Student: The target is a bacterial DUF427 domain-containing protein.

Target sequence: MKINYDDHVLADSDRTVIVENNHYFPREDVDMEHLVKSDTQYTCPWKGAATYYSVKYGDKIMKDAAWSYEEPKEKAKHIAGHLAFDRKLI

Starting nanobody, numbered sequentially: QVQLVESGGGSVQPGGSLRLSCVVSGYTSNILSTGWFRQVPGKGLEWVSGIDTFNGIPYYADSVKGRFTISQDNAKNTVYLQMNSLKPEDTAMYYCAARVGIGGSPKGEFYWGKGTQVTVSS

Computed backbone of the complex, before any changes:
Amino acid sequence: MKINYDDHVLADSDRTVIVENNHYFPREDVDMEHLVKSDTQYTCPWKGAATYYSVKYGDKIMKDAAWSYEEPKEKAKHIAGHLAFDRKLI
Amino acid sequence: QVQLVESGGGSVQPGGSLRLSCVVSGYTSNILSTGWFRQVPGKGLEWVSGIDTFNGIPYYADSVKGRFTISQDNAKNTVYLQMNSLKPEDTAMYYCAARVGIGGSPKGEFYWGKGTQVTVSS
């Protein structure tokens, strides 16, 4: 599974986990240097608090185009620290 | 738009059972999950249970785990909540809700039904 922004590879993994029809990438397979932490807040009842990231590449930005559960609740611990991406990037 | 219509509420003795139904219609392809919340008057909403509509995996709040079972019938676009071993503290208005994720994002919108009352009293 590969995530591109223009001709740049943001993520590439064969070890993604699918939750709610989203691919969650292991953090080591993601180009974190082009992800900027957002102040957007959301808490899922069973996954816990989501951390949102904007994709920033050159003079382009896509706000809140990625998210992660950094300290998830028990049922979502298998995706802790993983990144999912807005489907516009797929 | 997503529309949700609950049914199956009512009055029952402690230890009894009820089955709630939620018929889901409209643009269902963007639904991430469907589930149930409940509210006692004067208190906030409490999440009860949810189901990942893609893979059918159910999730439960600790307060109902082992007593409630959520399931789905995709042919009928219906989500069910089987409530067993009911207690007086389960008395609430039960709302069916669908989380719709624009671009798959979990912070999207909830769509809500009008609710169905469940009353557990001796």

Tutor: All structures and changes in binding described here are predictions, not measurements.

Student: The first trial is G to K at position 103 in CDR3, where glycine makes a backbone hydrogen bond with the target's R87. Is it correct to say that the variant is predicted to outperform the starting design?

Tutor: Incorrect; it underperforms badly, with no reliable placement on the target. Lysine may crowd the loop or bring unwelcome positive charge near R87.

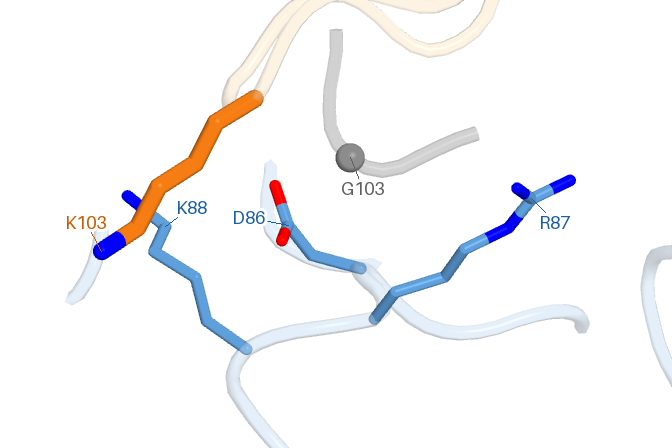
G to K at position 103, overlaid on the parent's pose near target D86, R87 and K88, with the old residue gray, the new one orange and the target's residues blue. These views use one predicted model apiece and draw its polar contacts as dashes; the description keeps to bonds found in a majority of the models.

Student: Next is Y to F at position 59 in CDR2, where tyrosine rests against the target's W46 and K75. Which direction does predicted affinity move?

Tutor: Downward. Phenylalanine lacks the hydroxyl but touches the same residues, so the contacts don't explain the drop.

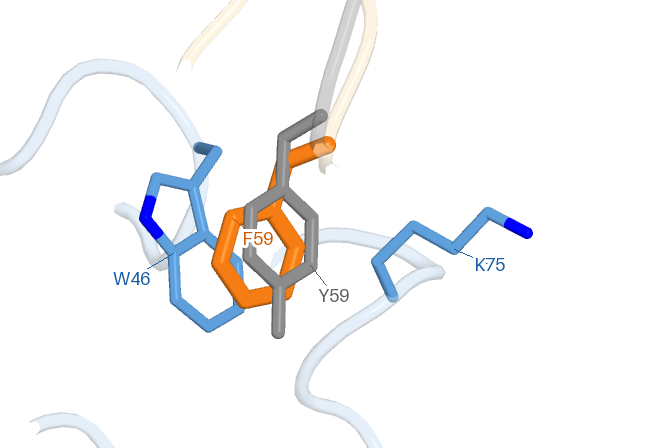
Y to F at position 59, beside target W46 and K75.

Student: What about G to R at position 103 with G to V at position 104? These glycines hydrogen-bond through their backbones to the target's R87 and N22, respectively. Is that a predicted upgrade?

Tutor: No, a large downgrade, with no dependable model of the complex. Bulky side chains may restrict a turn that relies on glycine, though either substitution could be responsible.

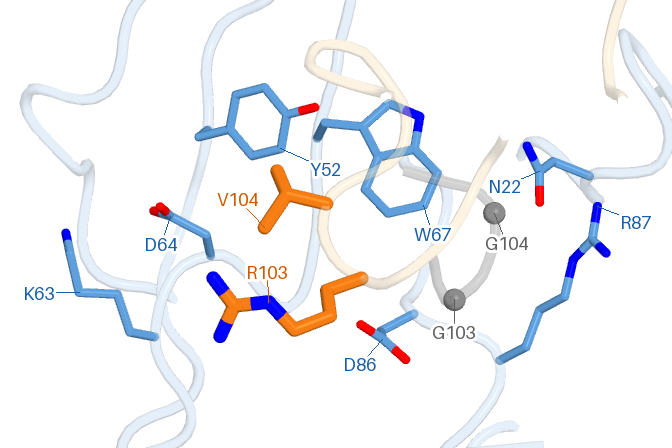
G to R at position 103 and G to V at position 104, overlaid on the parent's pose near target N22, D86 and R87.

Student: Take D to Y at position 52 with G to A at position 103. The CDR2 aspartate lies against the target's E20 and hydrogen-bonds to its backbone, while the glycine bonds to R87. Does this variant outperform the starting design in the predictions?

Tutor: It falls far short, and its position on the target is uncertain. Tyrosine may be too large to replace aspartate's backbone contact, but the pairing leaves alanine's share unknown.

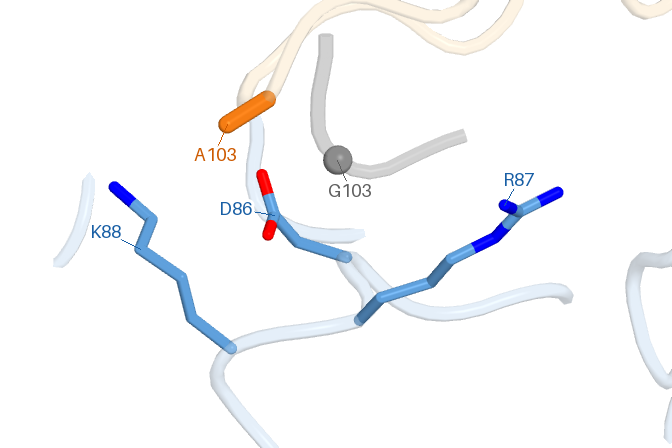
G to A at position 103, overlaid on the parent's pose near target D86, R87 and K88.

Student: With R to Y at position 99, we replace a CDR3 arginine that touches and hydrogen-bonds to the target's Y42. Which way does computed affinity go?

Tutor: Sharply downward, with no trustworthy binding arrangement. The rigid ring may fit poorly where flexible arginine sits, at least with CDR3 in its present form.

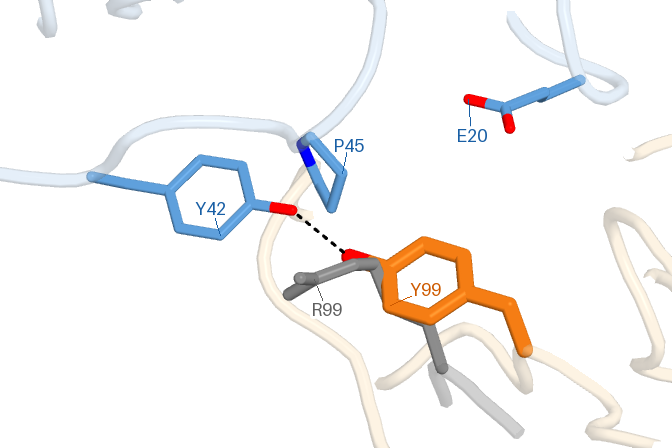
R to Y at position 99, near target E20, Y42 and P45.

Student: Now D to L at position 52 with S to L at position 105. The aspartate bonds to the target's E20 backbone; the CDR3 serine hydrogen-bonds to the target's Y52 and touches W67. Is this a predicted upgrade?

Tutor: No, a severe downgrade, and the complex is not modelled reliably. Leucine side chains cannot form hydrogen bonds, which could matter at either site or both.

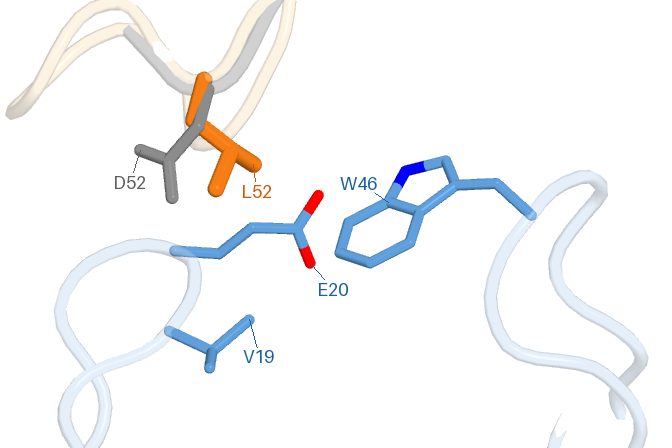
D to L at position 52, overlaid on the parent's pose near target V19, E20 and W46.

Student: Consider P to S at position 106, where the CDR3 proline nestles against the target's Y42, Y52 and W67. Is it correct that serine outperforms it in predicted binding?

Tutor: Incorrect; it does far worse, with no clear placement. A polar hydroxyl may be a poor match for this aromatic patch. The parent sequence is still the starting design.

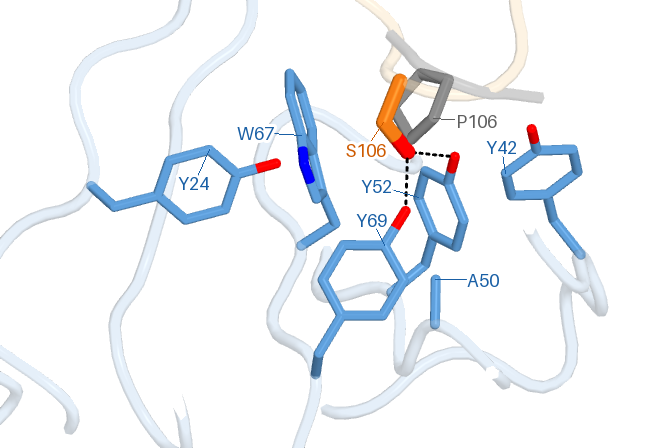
P to S at position 106, near target Y42, Y52 and W67.

Student: Next door is K to V at position 107. The lysine lies along the target's T40, Y42, Y52 and D64, and its backbone hydrogen-bonds to that Y52. Where does predicted affinity move?

Tutor: Far downward, without a credible bound structure. Short, branched valine probably cannot cover the surface that lysine's long chain reaches.

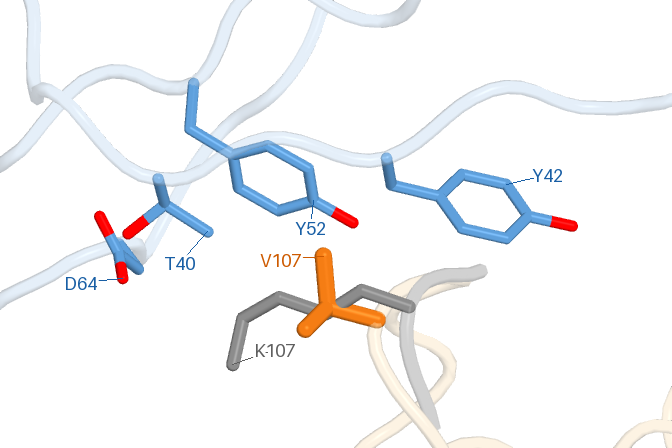
K to V at position 107, near target T40, Y42, Y52 and D64.

Student: Then comes P to G at position 106 with F to L at position 110. The proline sits on the target's aromatic patch, while the CDR3 phenylalanine has no consistent target contact. Is the pair a predicted upgrade?

Tutor: Yes, an upgrade, and it becomes the parent sequence. G106 only grazes the target's Y42, Y52, W67 and Y69, and L110 brushes P45. The binder's F37 and R99 now meet P45, and its F54 meets E20. Its W47 leaves P45, and the backbone bonds from G103 and G104 disappear.

This suggests that CDR3 settles differently, perhaps through a flexibility that glycine offers and serine does not. Neither substitution can take the credit alone.

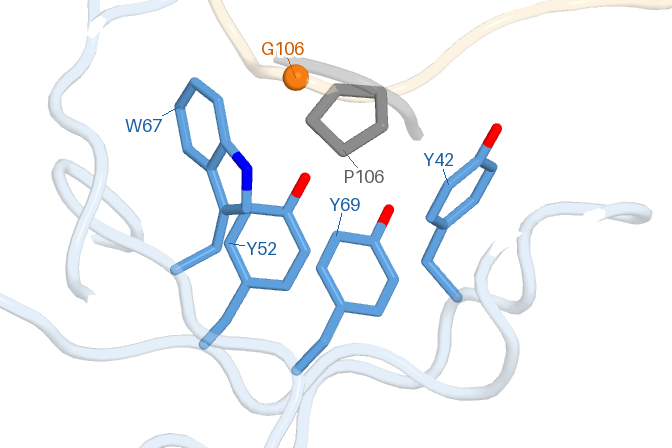
P to G at position 106, near target Y42, Y52, W67 and Y69.

Student: On that parent, we have N to K at position 55 in CDR2, where asparagine just skims the target's I18. Is the variant predicted to outperform its parent?

Tutor: No, it underperforms by a wide margin. Lysine makes fuller contact with I18, and the binder's S33 rests more closely on E20, while its R99 loses P45. These modest shifts don't explain so large a loss.

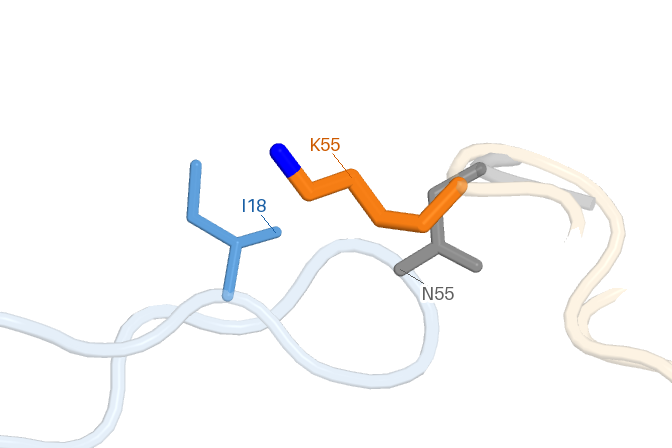
N to K at position 55, beside target I18.

Student: How about R to P at position 99? In this parent, arginine forms a salt bridge with the target's E20, hydrogen-bonds to Y42 and touches C44 and P45, with the like charge of K47 nearby. Which direction does modelled affinity move?

Tutor: Steeply downward, and the binder finds no convincing placement. Proline has little reach and constrains the backbone, so it may distort the base of CDR3.

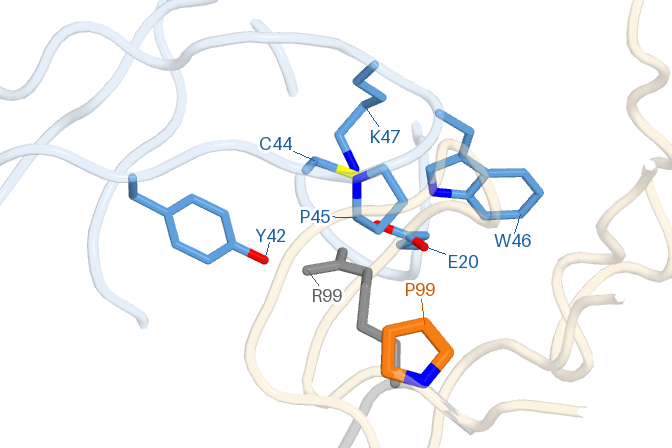
R to P at position 99, overlaid on the parent's pose near target E20, Y42, C44, P45 and K47.

Student: Suppose we take R to I at position 99 with L to I at position 110, replacing that same arginine and the leucine that brushes the target's P45. Is that a predicted upgrade?

Tutor: No, more of a sidegrade, so the parent sequence stays. Both isoleucines lean on P45, the binder's F37 loses it, and its S33 gains contact with E20. The salt bridge is evidently dispensable in this combination. Nonpolar contact and the removal of a positive charge near the target's K47 may compensate.

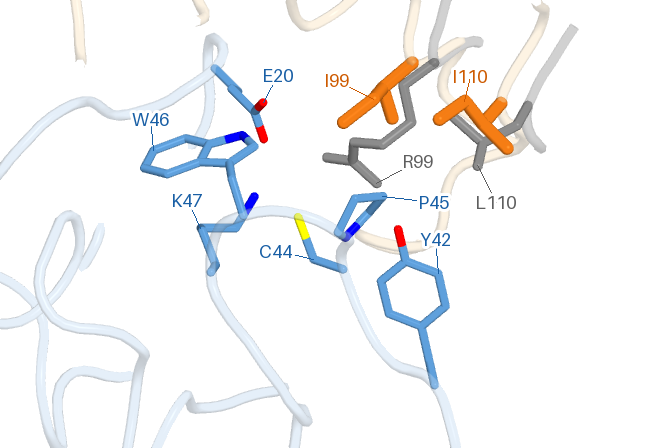
R to I at position 99 and L to I at position 110, near target E20, Y42, P45 and K47.

Student: Next, S to D at position 33 with D to Y at position 52. The CDR1 serine hydrogen-bonds to the target's E20, and the aspartate bonds to its backbone. Is it correct to expect this variant to outperform the parent?

Tutor: Incorrect; it is predicted to be far worse, with no reliable docking. A new negative charge at position 33 could repel E20, and tyrosine could crowd it, but their effects cannot be separated.

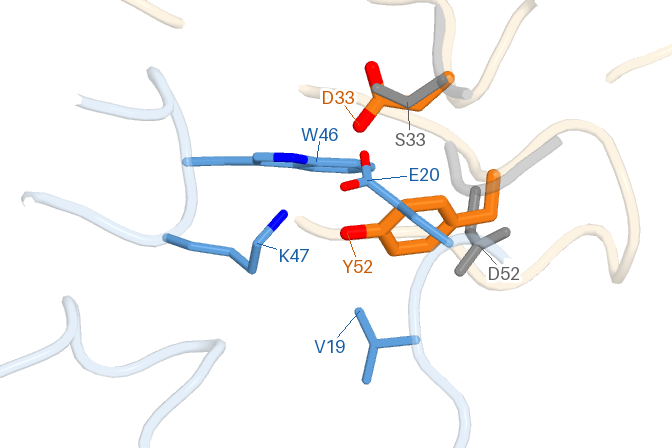
S to D at position 33 and D to Y at position 52, overlaid on the parent's pose near target V19, E20, W46 and K47.

Student: Now Y to F at position 59 joins R to Y at position 99. The old tyrosine touches the target's W46 and K75, and the arginine engages E20, Y42, C44 and P45. Which way does predicted affinity move?

Tutor: Upward, and both substitutions enter the parent sequence. F59 keeps the same partners. Y99 hydrogen-bonds to the target's Y42 and lies against E20, C44 and W46, while the binder's F37 shifts from P45 to W46.

Each substitution is unfavorable alone in the starting design, so context matters. The altered CDR3 may make room for a ring beside W46, or the two substitutions may help each other.

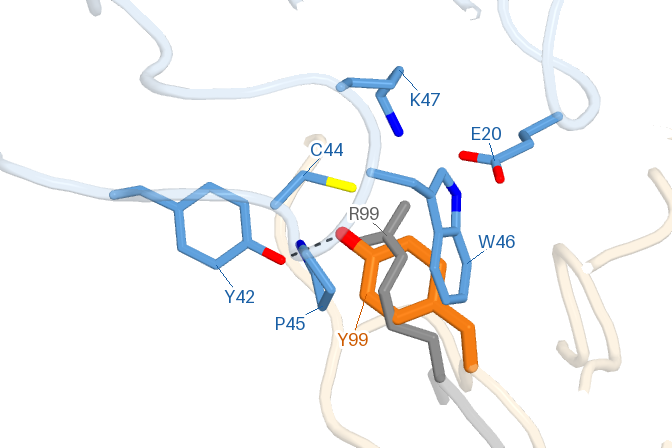
R to Y at position 99, near target E20, Y42, C44 and W46.

Student: What of D to N at position 52 with G to I at position 106? The aspartate still bonds to the target's E20 backbone, and the glycine lightly touches the aromatic patch. Is this a predicted upgrade?

Tutor: No, a major downgrade, with the bound arrangement left uncertain. Asparagine keeps aspartate's size but loses its charge, and isoleucine may obstruct the loop's present shape. Either could account for it.

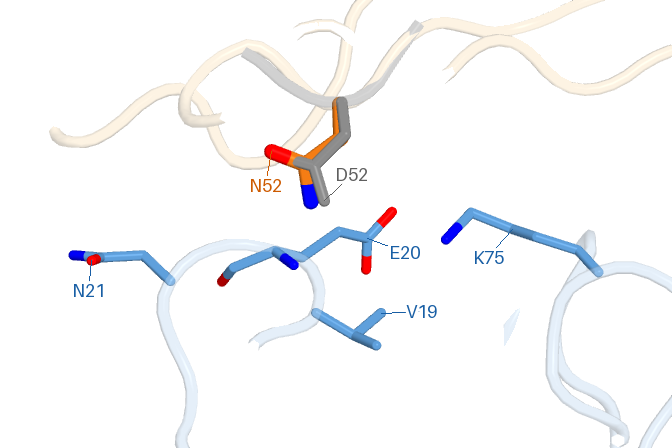
D to N at position 52, overlaid on the parent's pose near target V19, E20, N21 and K75.

Student: Take S to V at position 33, where serine hydrogen-bonds to the target's E20 and touches W46. Is it correct that valine outperforms it in predicted binding?

Tutor: Correct; it outperforms the parent and is kept. Valine gives up the hydrogen bond but fits against both E20 and W46. The binder's F37 regains P45, although its F54 loses E20 and its Y99 loses E20 and C44. A small nonpolar group probably suits the tryptophan ring and the carbon portion of the glutamate better.

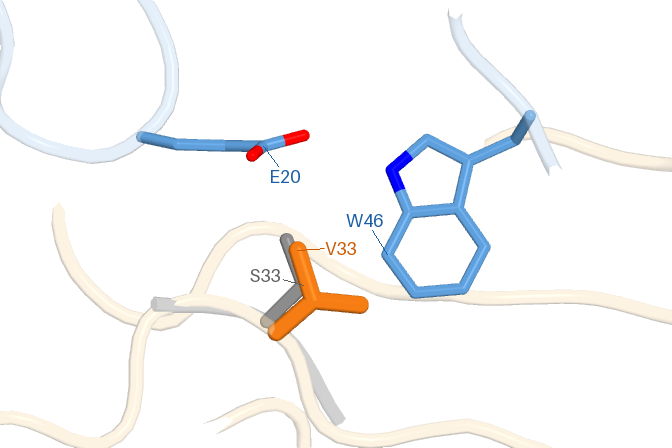
S to V at position 33, beside target E20 and W46.

Student: Which design is best overall?

Tutor: This last one, with V33, F59, Y99, G106 and L110. It is predicted to bind far better than the starting design, with a confidently modelled interface.

Final sequence: QVQLVESGGGSVQPGGSLRLSCVVSGYTSNILVTGWFRQVPGKGLEWVSGIDTFNGIPFYADSVKGRFTISQDNAKNTVYLQMNSLKPEDTAMYYCAAYVGIGGSGKGELYWGKGTQVTVSS

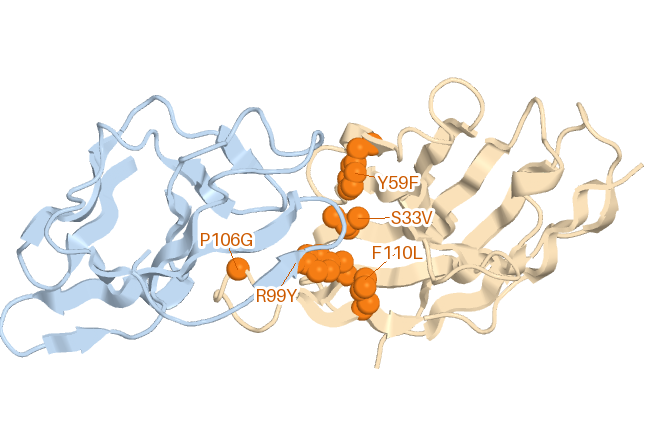
The final complex, with the target pale blue, the binder pale orange and side chains that differ from the start as orange spheres.

Student: What does this target want from a binder?

Tutor: The predictions favor nonpolar and aromatic side chains around the target's W46, supplied by the binder's V33, F37, W47, F59 and Y99. The target's E20 is held by L32, V33 and D52. That aspartate looks worth keeping, although its replacements all come paired with other substitutions.

At the target's Y42 and Y52, they favor the long chain of the binder's K107, with hydrogen bonds from Y99 and the backbones of S105 and G108. The binder's N30 and G104 bond to the target's R87. A glycine-rich CDR3 is preferred, with G106 and L110 supported as a pair.

The predictions argue against lysine at binder positions 55 and 103, proline at 99, serine at 106 and valine at 107, and less directly against negative charge at 33. They also favor reconsidering substitutions once the loop changes, as F59 and Y99 show.